User: The target is a DUF3343 domain-containing protein from Candidatus Faecivivens.

Target sequence: MQTLLTVKSITYAQKGQQFLEKYWIHSSVVPTPEMISKRGCSYALLVRGDADRAEKLLEQVGIQVLGKYPYPLRKGTDR

Starting antibody Fv: VH: QVQLQQPGAELVKPGASVKLSCKASGYTFTDYAINWVKQRPGQGLEWIGNIFPRFVLTNYNEKFKRKATLTVDTSSSTAYMQLSSLTSDDSAVYYCVRVDMDRKTLDYWGQGTLVTVSA VL: DIVMTQAAPSVSVTPGESVSISCRSSKSLLYGNGNNYLYWFLQRPGQSPQLLIYRASTRFSGVPDRFSGSGSGTAFTLRISRVEAEDVGVYYCLQGLVIPFTFGAGTKLELK

Folding the sequences together gives this model.
Amino acid sequence: MQTLLTVKSITYAQKGQQFLEKYWIHSSVVPTPEMISKRGCSYALLVRGDADRAEKLLEQVGIQVLGKYPYPLRKGTDR
Amino acid sequence: QVQLQQPGAELVKPGASVKLSCKASGYTFTDYAINWVKQRPGQGLEWIGNIFPRFVLTNYNEKFKRKATLTVDTSSSTAYMQLSSLTSDDSAVYYCVRVDMDRKTLDYWGQGTLVTVSA
Amino acid sequence: DIVMTQAAPSVSVTPGESVSISCRSSKSLLYGNGNNYLYWFLQRPGQSPQLLIYRASTRFSGVPDRFSGSGSGTAFTLRISRVEAEDVGVYYCLQGLVIPFTFGAGTKLELK
């Protein structure tokens, strides 16, 4: 199961990915899919597994998660 | 020097609980994870779970989820594993293991605690 | 769960010669960062396990260079050259990619 966690910038996505990896939470930095990028979020973290734990950890280190979406996106998955 | 100090043995009765300790020294306790590993003779090594002291985050092997509870006391740099509802299948050596989260190394092992469940 | 298989329960070697110990995983341990999350441990009689190799091929600090790890994906080998009496024990592989982390059943090294 995979989940997209959108963040403010590529810098936050890159820092977030490095931080999550320390906790064995595997993720990758991806461009925000066009279906949901209209809110200025250009990058996201694609998280494998427990995305709720990933979100909690990111927020504890000051990386705000702006949106959380199942992946792959289904048609009509915009806010 | 990095040390993980465990008591050598625990003798317990079936149905009881036991709380195993793992006292860490020689490093910053909250910067590293602690894993717990079970070893029965003839059954090799089994990963029980881990705990990340900084955020008190735990992961459990599903097999042990209703058997083991992992906690930490950061003021004493000690990790704990409580084993509940003990049976003879729980008789084993239990190790705590430090994990470097950057290198992903299980680098220092405690000496192990031999738990013997006997009527 | 990822199953780790060490097909040989034991190996025998003449002191001073070389031996290889195999480990296979039921799924690839190669992560997108290029690392294989495969570990080798030695447990000498009466002792705790000690780390020998991490990331499939990187020796842990203080481990002699006669220990070497190789392999990628699902097949891995630990090679021990110039085997000494102190190398006797059980060798375990471990995958540390996917929770729950899982060990192989072990391969006992014996001297002839």
């Amino acid at each position: 199961m995979q989940t997209l966690l959108t963040v403010k910038s590529i810098t936050y996505a890159q820092k977030g990915q490095q931080f999550l990896e320390k906790y064995w939470i595997h993720s990758s930095v991806v461009p925000t899919p066009e279906m949901i990028s209209k809110r200025g979020c250009s990058y996201a973290l694609l998280v494998r597994g427990d995305a709720d734990r990933a979100e909690k950890l990111l927020e504890q280190v000051g990386i705000q998660v702006l949106g959380k979406y199942p992946y792959p996106l289904r048609k009509g998955t915009d806010r | 020097q990095v040390q993980l100090q465990q008591p050598g043995a625990e003798l317990v009765k079936p149905g009881a609980s036991v709380k195993l300790s793992c006292k860490a020294s020689g490093y910053t306790f909250t910067d590293y994870a602690i894993n717990w590993v079970k070893q029965r003779p003839g059954q090799g090594l089994e990963w029980i779970g881990n705990i990340f002291p900084r955020f008190v985050l735990t992961n459990y092997n599903e097999k042990f989820k209703r058997k083991a509870t992992l906690t930490v006391d950061t003021s004493s740099s000690t990790a704990y594993m409580q084993l509940s509802s003990l049976t003879s299948d729980d008789s084993a050596v239990y190790y705590c293991v430090r994990v470097d989260m950057d290198r992903k190394t299980l680098d220092y092992w405690g000496q192990g605690t031999l738990v013997t469940v006997s009527a | 769960d990822i199953v780790m298989t060490q097909a040989a329960p034991s190996v025998s070697v003449t002191p001073g010669e070389s031996v290889s110990i195999s480990c296979r995983s039921s799924k690839s341990l190669l992560y997108g960062n290029g690392n294989n999350y495969l570990y080798w441990f030695l447990q000498r009689p009466g002792q705790s396990p000690q780390l020998l190799i991490y990331r499939a091929s990187t020796r842990f600090s203080g481990v002699p260079d006669r220990f070497s790890g190789s392999g990628s994906g699902t097949a891995f080998t630990l090679r021990i050259s110039r085997v000494e009496a102190e190398d006797v024990g059980v060798y375990y592989c471990l995958q540390g990619l996917v929770i729950p982390f899982t060990f192989g059943a072990g391969t006992k090294l014996e001297l002839k």

Advisor: Every structure and outcome here is a computed prediction rather than a measurement.

User: Numbering runs sequentially along each chain; H: and L: mark the binder's heavy and light chains, and unprefixed residues are the target's. In the first trial, would H:F55→Y, H:T58→S and L:L97→P disrupt binding?

Advisor: Yes, predicted binding is severely disrupted. In the parent, meaning the best design so far, H:F55 rests against target F19, Y23, L57 and Q60, while the backbones of H:T58 and L:L97 hydrogen-bond to R53 and H26, respectively. Proline may distort CDR-L3, but the variant has no reliable pose to check. The starting design remains the parent.

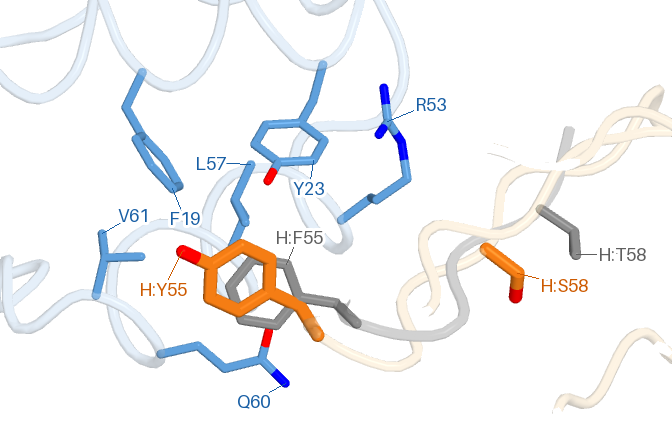
H:F55→Y and H:T58→S near target F19, Y23 and R53, with old side chains gray, new ones orange and target residues blue. The close-ups each come from a single predicted structure, whose polar contacts are dashed; the text goes by what most predictions agree on, which may be fewer bonds.

User: If the binder carried H:K104→Y and L:Y37→T, would binding get stronger?

Advisor: No, it is predicted to weaken sharply. H:K104 lies against E21 and W24 and hydrogen-bonds to the E21 backbone, and L:Y37 also bonds to E21. The new contacts are uncertain, but removing a positive charge and shortening a hydrogen-bond donor probably suits this acidic spot poorly.

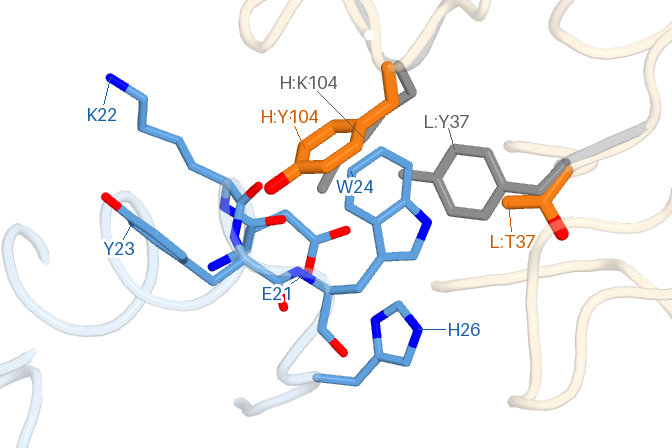
H:K104→Y and L:Y37→T laid onto the parent's pose, beside target E21 and W24.

User: Relative to the parent, is the variant with H:F55→W, H:L57→I and L:Y31→F tighter or looser?

Advisor: Looser, by prediction. In the parent, H:F55 and H:L57 cover the helical surface around target Y23 and L57, while L:Y31 touches H26 and hydrogen-bonds to E21 and the S27 backbone. The larger tryptophan or differently branched isoleucine might fit poorly, but without a dependable pose the cause stays open.

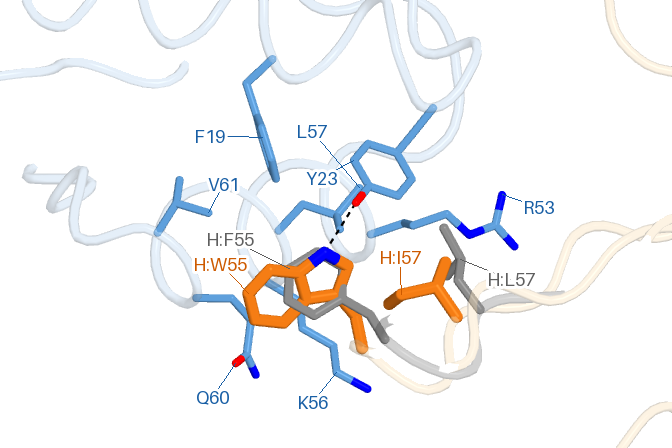
H:F55→W and H:L57→I beside target F19, Y23, R53 and L57.

User: What verdict would you give H:F55→Y, L:Y31→L and L:I99→F?

Advisor: Favourable; predicted binding rises greatly, and this becomes the parent. L:I99 has no steady target contact, whereas L:F99 reaches W24. H:Y55 keeps the neighbours of the old phenylalanine, and L:L31 stays against H26 while giving up the bonds to E21 and S27. Added aromatic packing on the tryptophan is a plausible cause, though the trial isolates no single replacement.

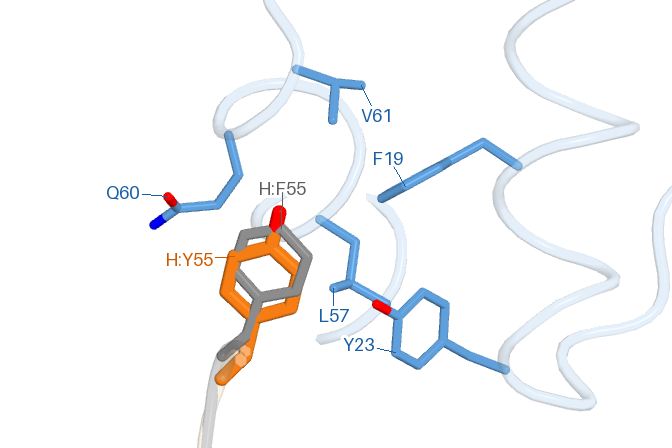
H:F55→Y among target F19, Y23, L57 and Q60.

User: Would L:L31→N and L:F101→L disrupt binding?

Advisor: No, predicted binding looks undisturbed, and the parent stays. L:N31 trades packing against H26 for a hydrogen bond to E21, while L:L101 only grazes W24, which the phenylalanine rests against. Either both changes matter little or they offset each other.

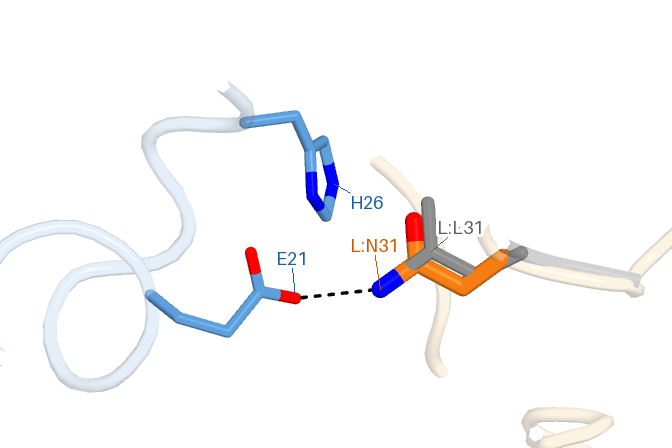
L:L31→N beside target E21 and H26.

User: With H:F52→G and L:G96→F, would binding get stronger?

Advisor: No, it is expected to weaken greatly. H:F52 presses against Y23 and W24, and the L:G96 backbone hydrogen-bonds to W24. The variant cannot be placed reliably, but glycine presumably leaves a hollow beside those rings, and a bulky phenylalanine may crowd CDR-L3.

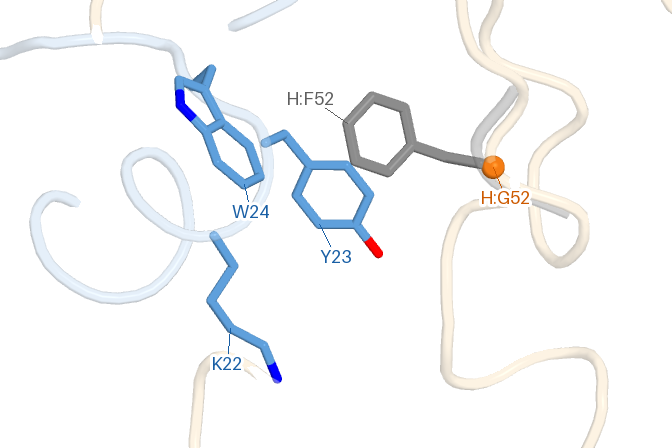
H:F52→G laid onto the parent's pose, near target K22, Y23 and W24.

User: Is the variant with H:K104→N, L:L97→V and L:F101→L tighter or looser than the parent?

Advisor: Much looser, as modelled. H:N104 keeps the bond to the E21 backbone and touches W24, but loses the salt bridge that lysine makes with E21 in this parent. L:V97 meets R48 instead of bonding to H26, while L:L101 still contacts W24. Elsewhere, L:G96 loses its bond to W24, H:L106 reaches W24, L:L31 meets R48 and L:Y37 bonds to E21. These gains apparently cannot repay the lost charge pairing and backbone bonds.

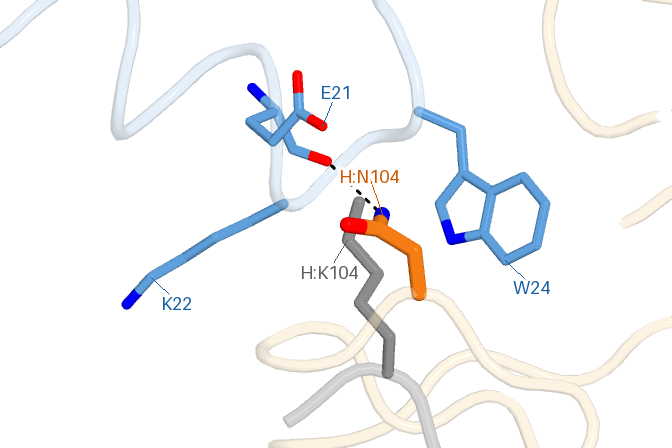
H:K104→N beside target E21, K22 and W24.

User: What is your verdict on H:Y55→F and L:F99→L?

Advisor: Unfavourable; computed binding drops steeply. H:F55 touches the same target residues as the tyrosine, but L:L99 loses steady contact with W24. This suggests that the ring of L:F99 provides reach and surface that leucine lacks, although the missing tyrosine hydroxyl could also matter.

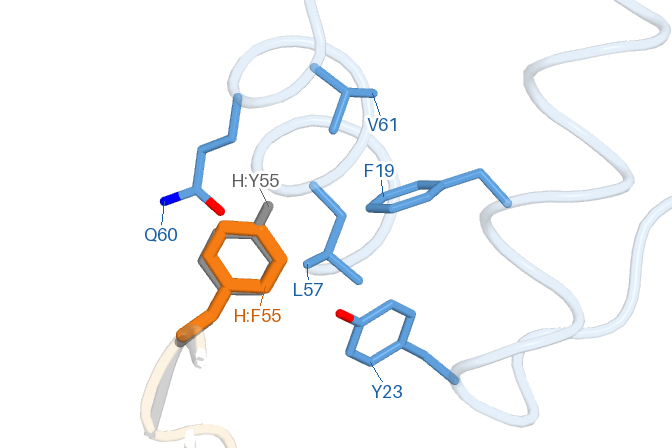
H:Y55→F among target F19, Y23, L57 and Q60.

User: Would H:F52→M and L:F99→L disrupt binding?

Advisor: Yes, severely, according to the prediction. Both parent rings lie against W24, and H:F52 also meets Y23. No trustworthy pose emerges, but since both replacements are hydrophobic, flat aromatic shape may matter here beyond hydrophobicity alone.

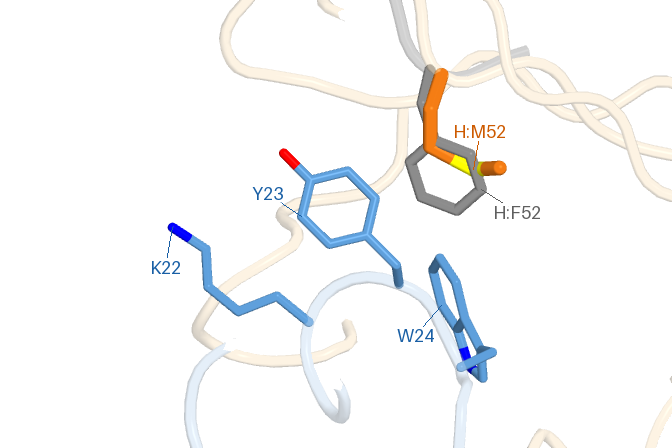
H:F52→M near target K22, Y23 and W24.

User: If the binder carried H:F52→W and H:K104→R, would it bind more strongly?

Advisor: No, predicted binding is far weaker. The replacements preserve an aromatic ring at the position facing Y23 and W24, and a positive charge at the one facing E21. Both are larger, so tight space is a possible explanation, though their contacts are unresolved.

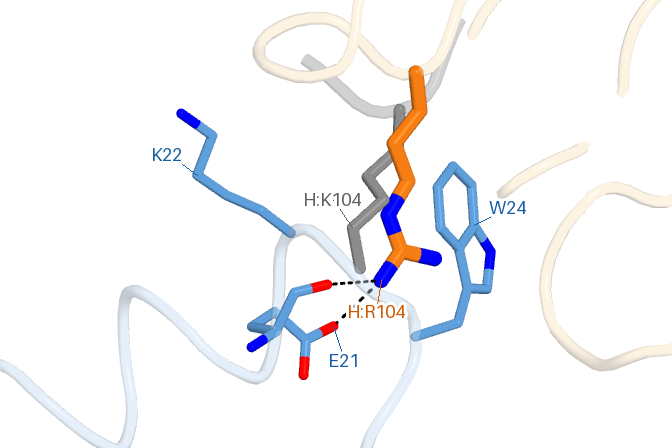
H:K104→R beside target E21, K22 and W24.

User: Do L:V98→T and L:P100→H make a tighter or a looser binder?

Advisor: A far looser one, by prediction. L:V98 only brushes H26, L:P100 has no steady target contact, and the variant's placement is uncertain, so contacts do not explain this. Proline may shape the loop that presents L:F99 and L:F101 to W24.

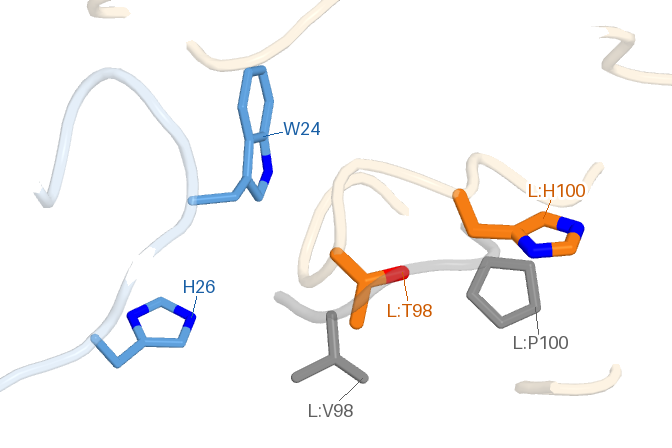
L:V98→T and L:P100→H near target W24 and H26.

User: What verdict would you give H:L57→D and L:F99→P?

Advisor: Unfavourable; modelled binding falls a long way. H:L57 sits against target Y23 and L57, and L:F99 against W24. There is no reliable new pose, but aspartate would bring charge to a largely nonpolar patch, while proline removes the aromatic ring and may bend the loop.

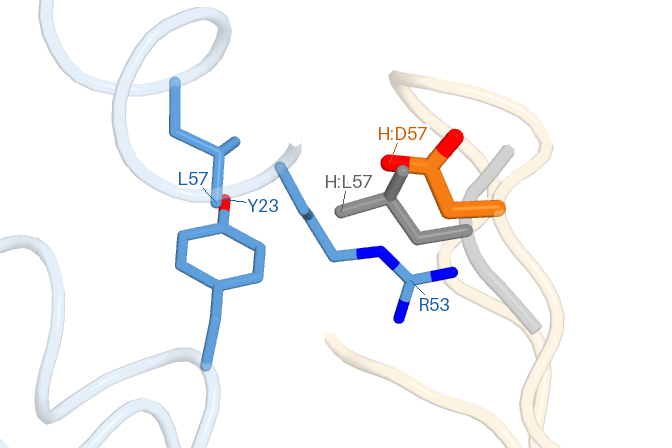
H:L57→D laid onto the parent's pose, near target Y23, R53 and L57.

User: Would H:L57→R and L:L97→G disrupt binding?

Advisor: Yes, predicted binding weakens. H:R57 touches target R53 and L57 but leaves Y23, and its positive charge sits close to that of R53. L:G97 keeps the backbone bond to H26. Elsewhere, L:N33 gains a hydrogen bond to E21 as H:K104 loses its salt bridge. Repulsion and the lost charge pair may both contribute.

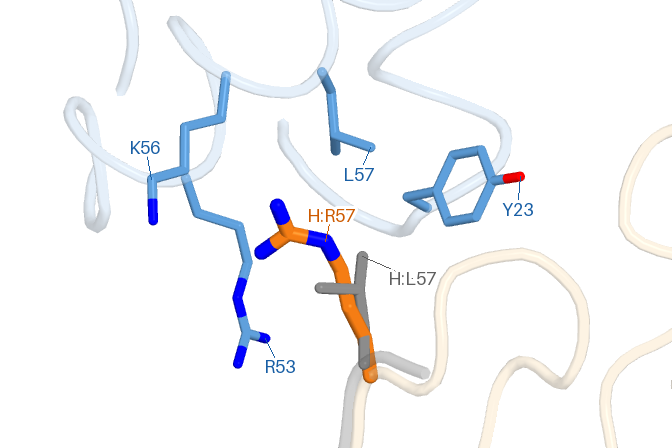
H:L57→R beside target Y23, R53, K56 and L57.

User: With H:M101→G and L:F99→L, would binding get stronger?

Advisor: No, it is expected to weaken sharply. H:M101 lies along K22 and Y23, and L:F99 against W24. The variant's contacts are uncertain, but it probably loses packing at both sites. Since L:F99→L appears in other large losses, the glycine's own cost is unknown.

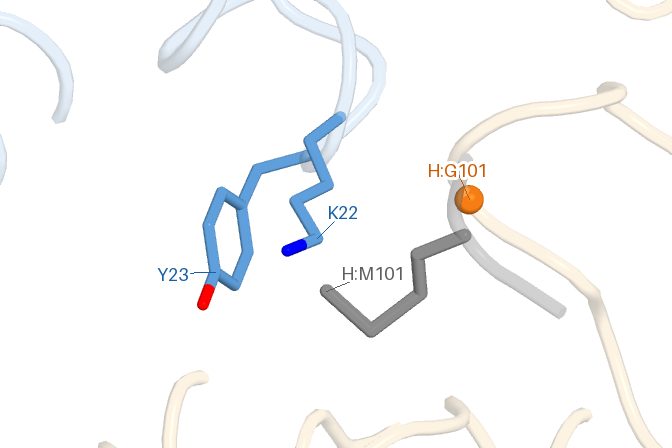
H:M101→G near target K22 and Y23.

User: Relative to the parent, is the variant with H:V56→R and L:N35→Y tighter or looser?

Advisor: Tighter, as predicted, and it becomes the parent. Neither position touches the target steadily before or after, so direct contacts do not explain the gain. An indirect effect on CDR-H2 or CDR-L1 is possible.

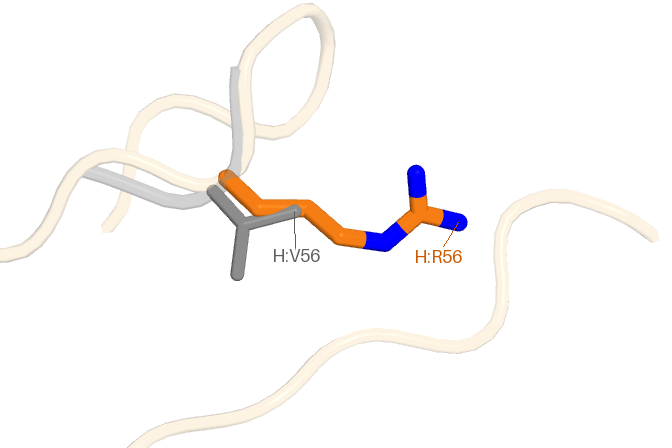
H:V56→R, with no target residue close enough to be drawn.

User: What is your verdict on H:P53→V and L:G96→N?

Advisor: Favourable; computed binding goes up, and both replacements join the parent. H:V53, like the proline, makes no steady target contact, L:N96 keeps the backbone bond to W24, and H:Y55 loses touch with F19. These contacts offer no clear reason, though replacing proline and glycine could change which shapes the loops prefer.

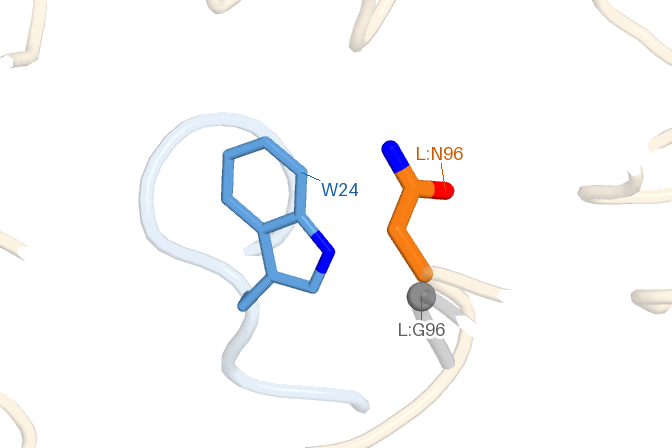
L:G96→N beside target W24.

User: Would H:K104→V, L:L31→H and L:L97→R disrupt binding?

Advisor: Yes, the predicted loss is large. In the parent, H:K104 forms a salt bridge and hydrogen bond with E21, L:L31 leans on H26, and the L:L97 backbone bonds to H26. Valine's side chain can supply neither interaction with E21, which may contribute, but the pose is unreliable and the other replacements could share the blame.

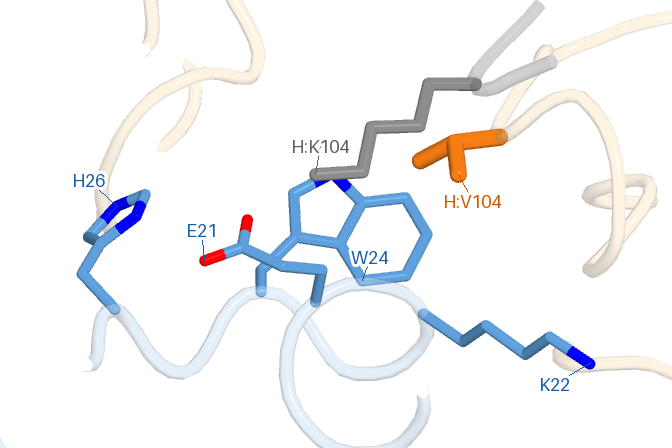
H:K104→V near target E21, K22, W24 and H26.

User: If the binder carried H:N59→F, L:L31→I and L:F99→M, would binding get stronger?

Advisor: No, it is predicted to weaken. H:F59 only skims R53, to which the asparagine hydrogen-bonds. L:I31 exchanges packing on H26 for glancing contact with E21 and H26, while L:M99 still reaches W24. H:L57 also slips off Y23, and H:K104 loses its salt bridge. Several small losses may add up.

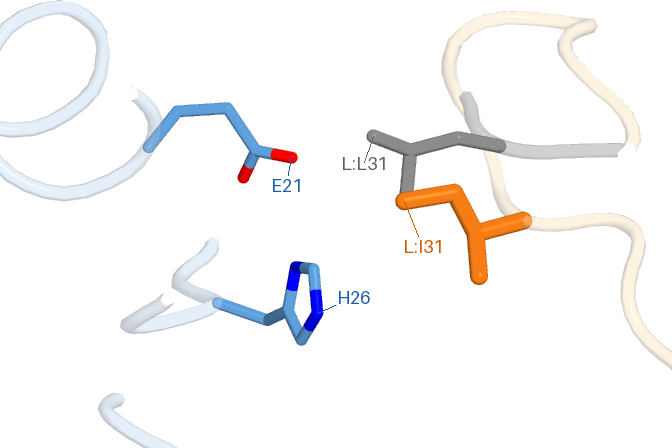
L:L31→I beside target E21 and H26.

User: Which design is best overall?

Advisor: The parent from the sixteenth trial, which is predicted to bind far better than the start and has a confidently modelled interface. It carries H:P53→V, H:F55→Y, H:V56→R, L:Y31→L, L:N35→Y, L:G96→N and L:I99→F.

Final design: VH: QVQLQQPGAELVKPGASVKLSCKASGYTFTDYAINWVKQRPGQGLEWIGNIFVRYRLTNYNEKFKRKATLTVDTSSSTAYMQLSSLTSDDSAVYYCVRVDMDRKTLDYWGQGTLVTVSA VL: DIVMTQAAPSVSVTPGESVSISCRSSKSLLLGNGYNYLYWFLQRPGQSPQLLIYRASTRFSGVPDRFSGSGSGTAFTLRISRVEAEDVGVYYCLQNLVFPFTFGAGTKLELK

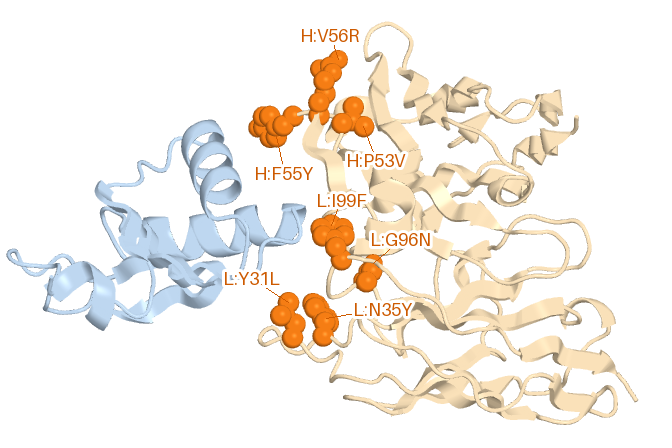
The final complex, with the target pale blue, the binder pale orange and side chains that differ from the start as orange spheres.

User: What does this target want from a binder?

Advisor: The predictions favour aromatic packing around Y23 and W24. H:F52 spans both, while L:F99, L:F101 and H:V99 gather around W24. On the neighbouring helical surface they favour uncharged packing from H:Y55 and H:L57, with H:M101 along K22 and Y23.

Around this core they favour matched charges and hydrogen bonds: H:K104 with E21, H:D102 with K22, H:N59 and the H:T58 backbone with R53, and the backbones of L:N96 and L:L97 with W24 and H26. L:L31 and L:F101 look more forgiving, accepting asparagine and leucine together.

They argue against replacing H:F52, H:K104 or L:F99, even with similar residues, against either charge in place of H:L57, and against a bulky ring in place of L:N96. Because every trial combines replacements, each of these preferences remains an inference.